Fitting a nanobody to the mixed surface of a beta sheet

A beta sheet that places hydrophobic side chains among charged ones poses two problems at once: a binder has to cover the greasy patches, and it has to avoid burying the neighboring polar groups without partners. The site on this target, a thiamine-binding protein domain-containing protein from the Asgard group, was such a surface, made of strands and their adjoining loops. All structures and binding effects described here were computed, and none was measured.

Target sequence: MDNDISPKMKVIAELTYSVIGPESTSVSKYIKKAVKVIDSFSEIKTLHHPMGTIIEADDIDTIFKVVKKGHEALFDEGIQRVMTRLTIDDRRDKTRKMEDKVSALK

Starting nanobody sequence: QVQLQESGGGLVQAGGSLRLSCAASGSISDIVYAGWYRQAPGKEREFVAAIFLSGRTYYADSVKGRFTISRDNAKNTVYLQMNSLKPEDTAVYYCAVVIYSDVGKLYWGQGTQVTVSS

Predicted starting complex, target first:
């Protein structure tokens, strides 16, 4: 069963942290701390873009673990409120893209 | 492996509108993230707009309310509707995408010129 070459279950997430309270120039310092924490996880792939971070992981537990660690990192040095927005796409269908491509070729 | 082709640029008078398109081809899985960036001569490339797989959109403050990003997943195409154009919107506009299962890589288009005359 585990040796089946069926499509792997991958979880995609979009993550945004917003810190409440500090001036805008100091916000980047805290966001950089969270980014470093997230990037320390070797089991994920990430893309950091101006409005947040895209994460790819093998399972949803990894997404929550990584996001929690990044969230906690923001509370250093006097931050008292963090808003975390997380959107998760947990894809477990293995044939939708193949069927769409075959239809497009006809 | 993914190729991006922007189109729809050109010369337009201030107050006018343009619609940019970014068509993705090649070894395509679903687009997870699509963004539009722009670069004026002698300046650094700057973020314009983005759309995530969920449909959530983001805009730079300078274009909010004037530009709308959208996508057509069946055509693997991303659009940027640009209204109320200003001379400061003049730049080369680049499409960038992230595809499923290759999140660590950002694919870039070649760019399309937008010129807004007063």
């Amino acid at each position: 069963m585990d040796n089946d070459i069926s499509p792997k279950m991958k979880v995609i997430a979009e993550l945004t942290y917003s810190v409440i309270g500090p001036e805008s120039t100091s916000v980047s310092k805290y966001i950089k701390k969270a980014v470093k924490v997230i990037d320390s996880f070797s089991e994920i792939k990430t893309l950091h873009h101006p409005m947040g971070t895209i994460i790819e992981a093998d399972d949803i537990d990894t997404i929550f673990k990584v996001v929690k660690k990044g969230h906690e990192a923001l509370f250093d040095e006097g931050i008292q409120r963090v808003m975390t927005r997380l959107t998760i796409d947990d894809r477990r269908d293995k044939t939708r893209k193949m069927e769409d491509k075959v239809s497009a070729l006809k | 492996q993914v190729q991006l082709q922007e189109s729809g640029g050109g010369l337009v008078q201030a107050g006018g509108s343009l619609r940019l398109s970014c068509a993705a081809s090649g070894s395509i899985s679903d687009i997870v993230y699509a963004g539009w960036y722009r670069q004026a001569p002698g300046k650094e490339r700057e973020f314009v707009a983005a759309i995530f797989l969920s449909g959530r959109t983001y805009y730079a403050d300078s274009v909010k309310g004037r530009f709308t990003i959208s996508r057509d997943n069946a055509k693997n195409t991303v659009y940027l509707q640009m209204n109320s154009l200003k001379p400061e919107d003049t730049a080369v506009y680049y499409c960038a995408v992230v595809i499923y299962s290759d999140v660590g890589k950002l694919y870039w288009g070649q760019g399309t010129q937008v010129t807004v005359s007063s």

In the starting model, the binder's Val32, Tyr33, Val98 and Val103 gathered around target Ile54, while its framework residues Tyr37 and Phe47 covered target Pro50. Binder Asp30 formed a salt bridge with target Arg91. Each trial was made on the best design so far, called the baseline, and compared with it.

Trial 1 made Y100L in CDR3, and predicted affinity fell sharply. The tyrosine had rested against target Ile12 and Arg91 and hydrogen-bonded to the backbone of target Lys10. Leucine's side chain cannot make that bond, a plausible cause, although the mutant gave no reliable pose to inspect.

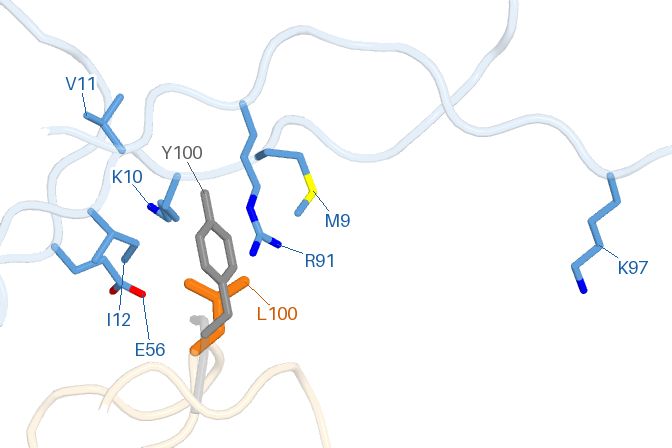
Y100L near target Lys10, Ile12 and Arg91, with the old side chain in gray, the new one in orange and target residues in blue. These views use one predicted model apiece and draw its polar contacts as dashes; the text counts only contacts that most of the models share.

Trial 2 made F52L in CDR2, and predicted affinity rose. Both side chains lay against target Glu14, so the contacts did not explain the gain. The smaller, branched leucine may have fitted the sheet more easily than a rigid ring. F52L entered the baseline.

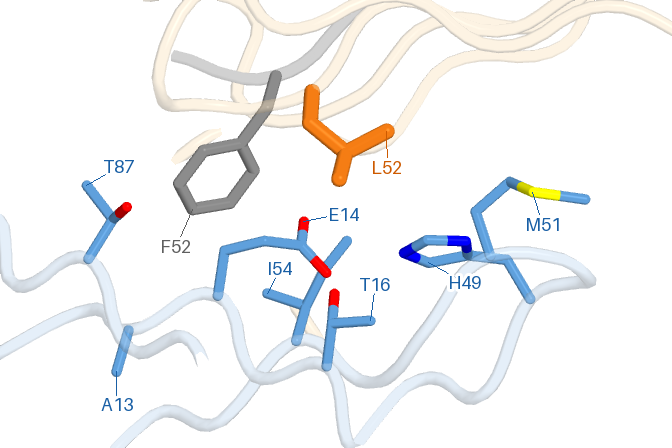
F52L with target Glu14, Thr16, His49 and Ile54.

With G104L in CDR3, trial 3 lowered predicted affinity. Glycine had only grazed target Lys45, Thr46 and Leu47. Leucine settled against target Thr46, Leu47 and Ile54, but binder Val103 lost its hold on target Ile54 and Glu56. The added bulk appeared to gain contacts at its neighbor's expense.

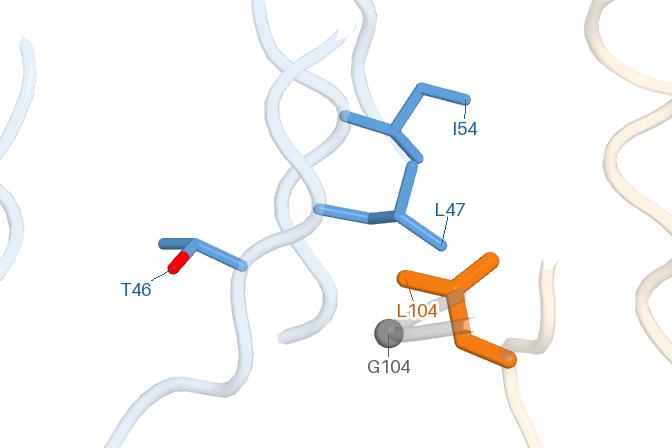
G104L with target Thr46, Leu47 and Ile54, the old binder superimposed on the new pose.

Trial 4 combined CDR1 and CDR3 mutations in D30N/V98I, and predicted affinity fell. Neutral asparagine gave up the salt bridge to target Arg91, while isoleucine met target Leu47 and Ile54 as valine had. The lost charge pair was the more visible suspect, but neither mutation was tested alone.

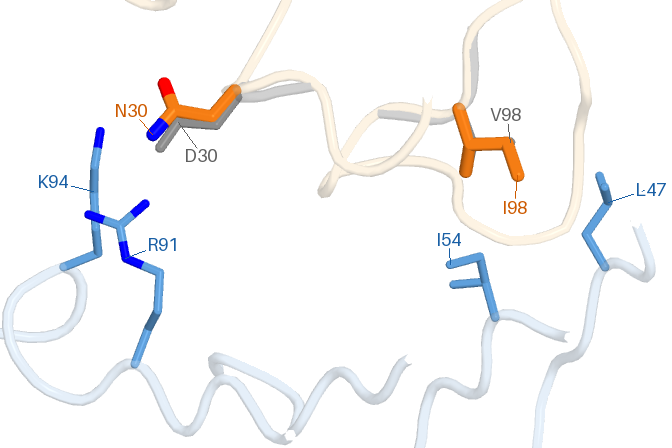
D30N/V98I with target Leu47, Ile54 and Arg91.

V98Y, in trial 5, brought a large fall in predicted affinity. Tyrosine kept the contact with target Leu47, which binder Tyr33 now also touched, but both it and binder Val103 were out of contact with target Ile54. The ring was probably too large for this hydrophobic cluster.

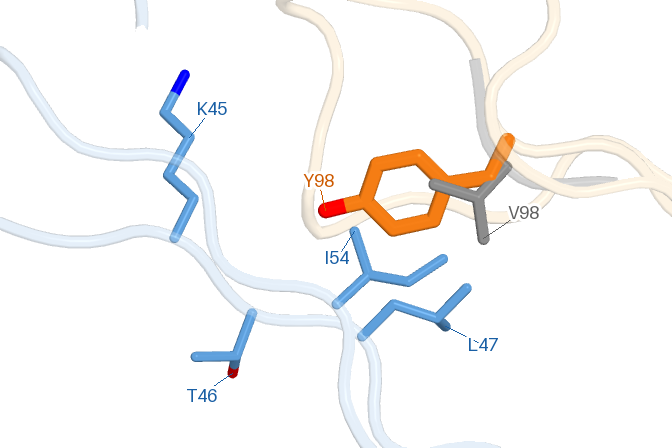
V98Y with target Thr46, Leu47 and Ile54.

Trial 6 introduced S54N in CDR2, and predicted affinity dropped. Serine and asparagine both sat against target Thr87, leaving no evident reason for the cost of the larger amide.

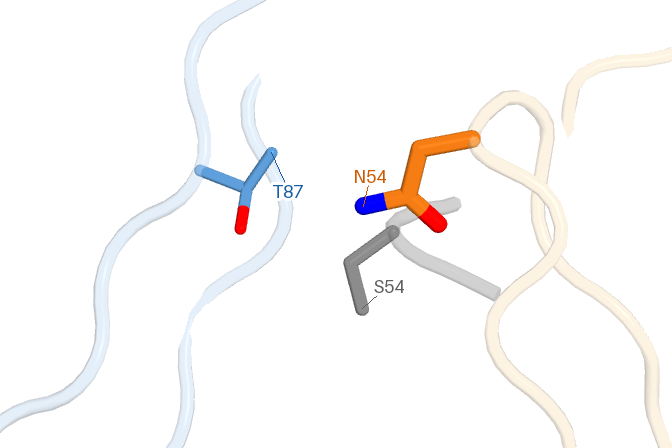
S54N beside target Thr87.

Trial 7 made L52F/R56Y in CDR2, and predicted affinity fell steeply. Binder Leu52 had touched target Glu14, and binder Arg56 had lain against target Arg85 despite their like charges. The mutant could not be placed with confidence. Restoring phenylalanine undid an earlier gain, but the tyrosine's share of the loss remained unknown.

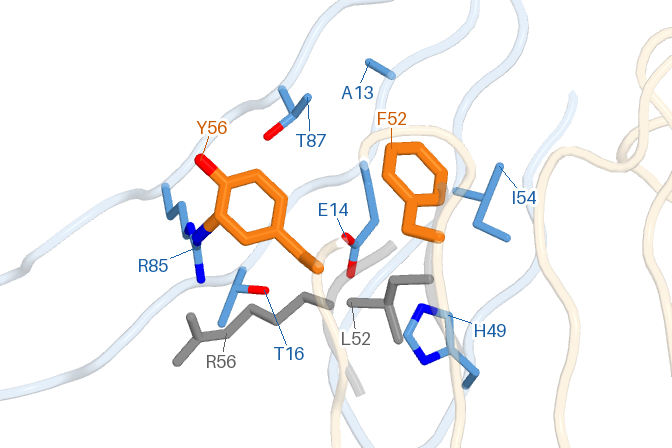
L52F/R56Y with target Glu14, Thr16 and Arg85.

After V32S in CDR1, in trial 8, predicted affinity was far lower. Valine had spanned target Ile12 and Ile54, and the serine variant had no dependable pose. A small hydroxyl side chain was presumably a poor cover for two isoleucines.

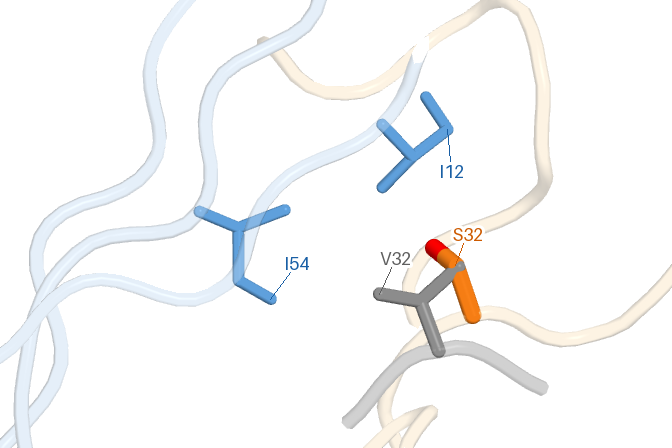
V32S with target Ile12 and Ile54.

Trial 9, Y58M in CDR2, left predicted affinity about level. Methionine took over the contact with target Met51, and binder Arg56 gained a hydrogen bond to target Thr16. A flexible hydrophobic chain seemed able to stand in for the ring, but the baseline kept its tyrosine.

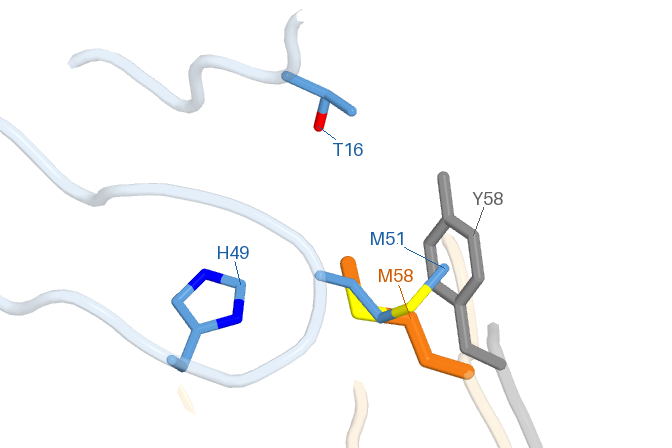
Y58M with target Thr16, His49 and Met51.

Trial 10 introduced S101G in CDR3, and predicted affinity rose. Serine had made no lasting contact, whereas the glycine backbone hydrogen-bonded to target Glu56. Glycine allows backbone angles that other residues resist, which may have let the loop turn toward the carboxylate. S101G joined F52L in the baseline.

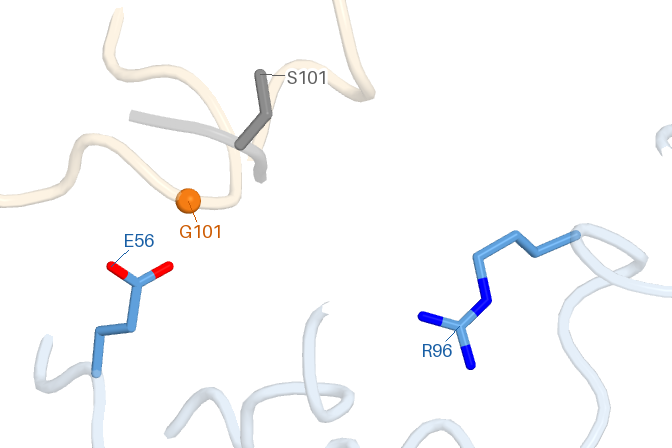
S101G with target Glu56 and Arg96.

Y33R in CDR1, trial 11, sent predicted affinity down sharply. Arginine touched target His49 and Ile54 as tyrosine had, but the binder shifted. Its Phe47 left target Pro50, and its Ser54 lost the hydrogen bonds it made to target Glu14 in this baseline. New CDR2 contacts with target Ala13 and Thr87 apparently did not compensate. A charge on this partly hydrophobic patch may have unsettled the whole pose.

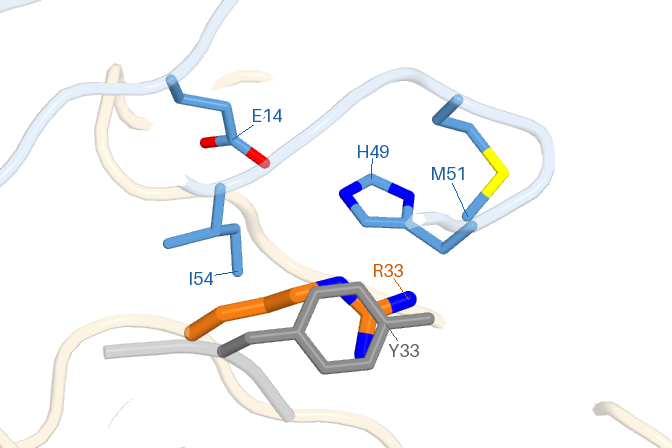
Y33R with target Glu14, His49, Met51 and Ile54.

Trial 12 made Y100Q, and predicted affinity was essentially unchanged. Glutamine kept the hydrogen bond to the target's Lys10 backbone and the packing against its Met9 and Ile12. Contact with target Arg91 disappeared, and binder Tyr33 left target Ile54. Set beside Y100L, this suggested that a hydrogen-bond donor with enough reach mattered more than an aromatic ring. The baseline stayed as it was.

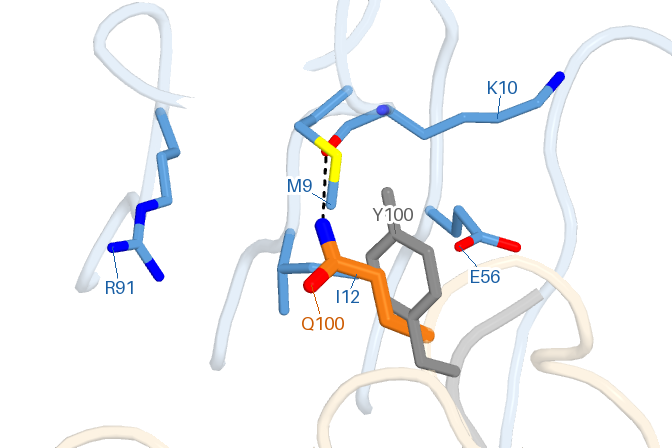
Y100Q with target Met9, Lys10, Ile12 and Arg91.

With V98F in trial 13, predicted affinity fell heavily. Phenylalanine retained the contact with target Leu47, and binder Tyr33 again moved onto that residue, while binder Val103 lost a backbone hydrogen bond to target Glu56. Both aromatic replacements had thus disturbed binder Val103, pointing to bulk more than to tyrosine's hydroxyl.

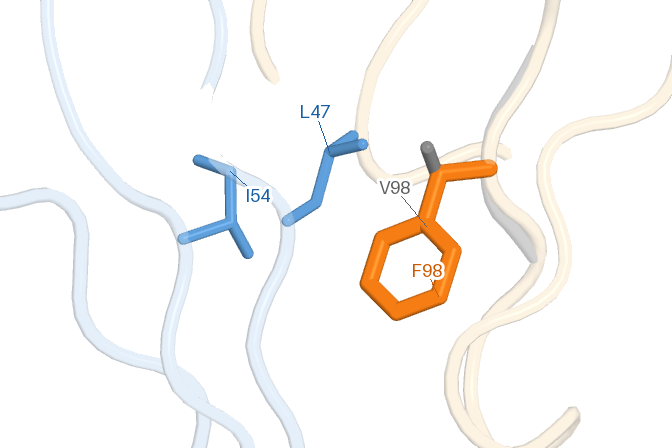
V98F with target Leu47 and Ile54.

Trial 14 tested L52K, and the fall in predicted affinity was large. Lysine stayed against target Glu14 and added hydrogen bonds to target Thr16 and the backbone of target Met51. Elsewhere, binder Val98 reached target Ile54, but binder Val103 lost its backbone bond to target Glu56. The new bonds may not have repaid the cost of stripping water from a charged amine.

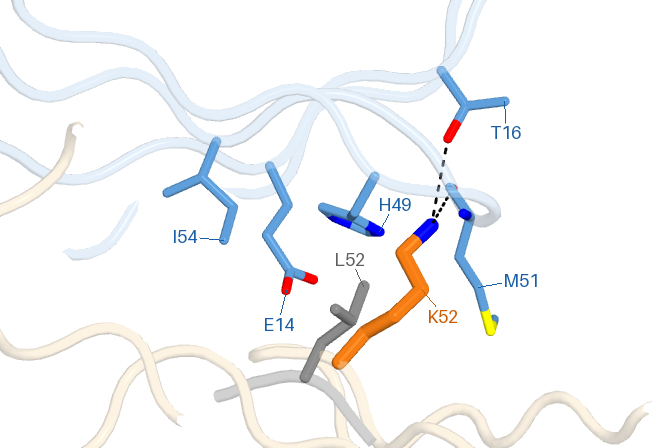
L52K with target Glu14, Thr16 and Met51.

S54K/R56Q, in trial 15, lowered predicted affinity. Serine had bonded to target Glu14 through both backbone and side chain, whereas lysine found no stable partner. Glutamine removed the like-charge pairing with target Arg85, along with its packing, and only brushed target Glu14. Binder Asp102 gained a backbone bond to target Glu56. Losing the serine's bonds was a plausible cost, though the two mutations could not be separated.

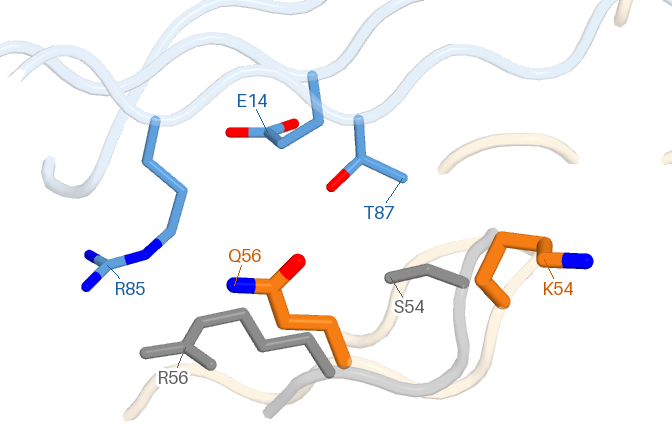
S54K/R56Q with target Glu14, Arg85 and Thr87.

Trial 16 made Y100R/D102R in CDR3, and predicted affinity rose. Binder Arg100 kept the bond to the target's Lys10 backbone and the packing against its Met9 and Ile12, and it traded contact with target Arg91 for a salt bridge to target Asp89. Binder Arg102 only skimmed target Glu56, as aspartate had, though the reversed charge may have suited that acidic neighbor. Binder Tyr33 exchanged target Ile54 for Leu47. The salt bridge offered a reasonable explanation, but the gain belonged to the pair, and both mutations were kept.

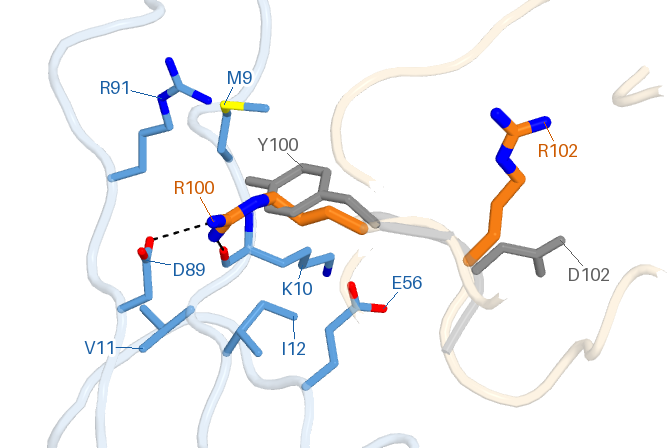
Y100R/D102R with target Met9, Lys10, Ile12, Glu56 and Asp89.

The best design overall carried F52L/Y100R/S101G/D102R. Its predicted affinity was far above that of the starting nanobody, and its interface was modelled with confidence.

Final sequence: QVQLQESGGGLVQAGGSLRLSCAASGSISDIVYAGWYRQAPGKEREFVAAILLSGRTYYADSVKGRFTISRDNAKNTVYLQMNSLKPEDTAVYYCAVVIRGRVGKLYWGQGTQVTVSS

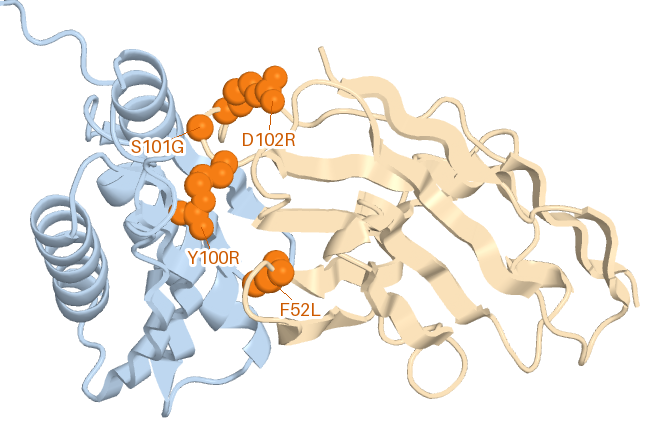
The whole final complex, with the target in pale blue, the binder in pale orange and the side chains that differ from the start as orange spheres.

For the target's hydrophobic patch of Ile12, Leu47 and Ile54, the predictions favored compact nonpolar side chains: valine at binder positions 32 and 98 and leucine at 52, alongside tyrosine at 33. Binder Val103 and Leu106 also covered this patch, and binder Phe47 met target Pro50, though none of these was varied. Binder position 58 accepted tyrosine or methionine against target Met51.

Among the polar contacts, the predictions favored a long hydrogen-bond donor at binder position 100 to reach the target's Lys10 backbone, with the best result from arginine paired with another arginine at 102. They preferred glycine at binder position 101, where the backbone met target Glu56, and serine at 54, beside target Glu14. Keeping binder Asp30 opposite target Arg91, and binder Arg56 despite its like-charged neighbor, had support only from paired mutations. The binder changes they disfavored were aromatic rings at 98, leucine at 100 or 104, serine at 32, and positive charge at 33 or 52. Added contacts were a poor guide to predicted affinity when they came with the loss of binder Val103's packing or backbone bond.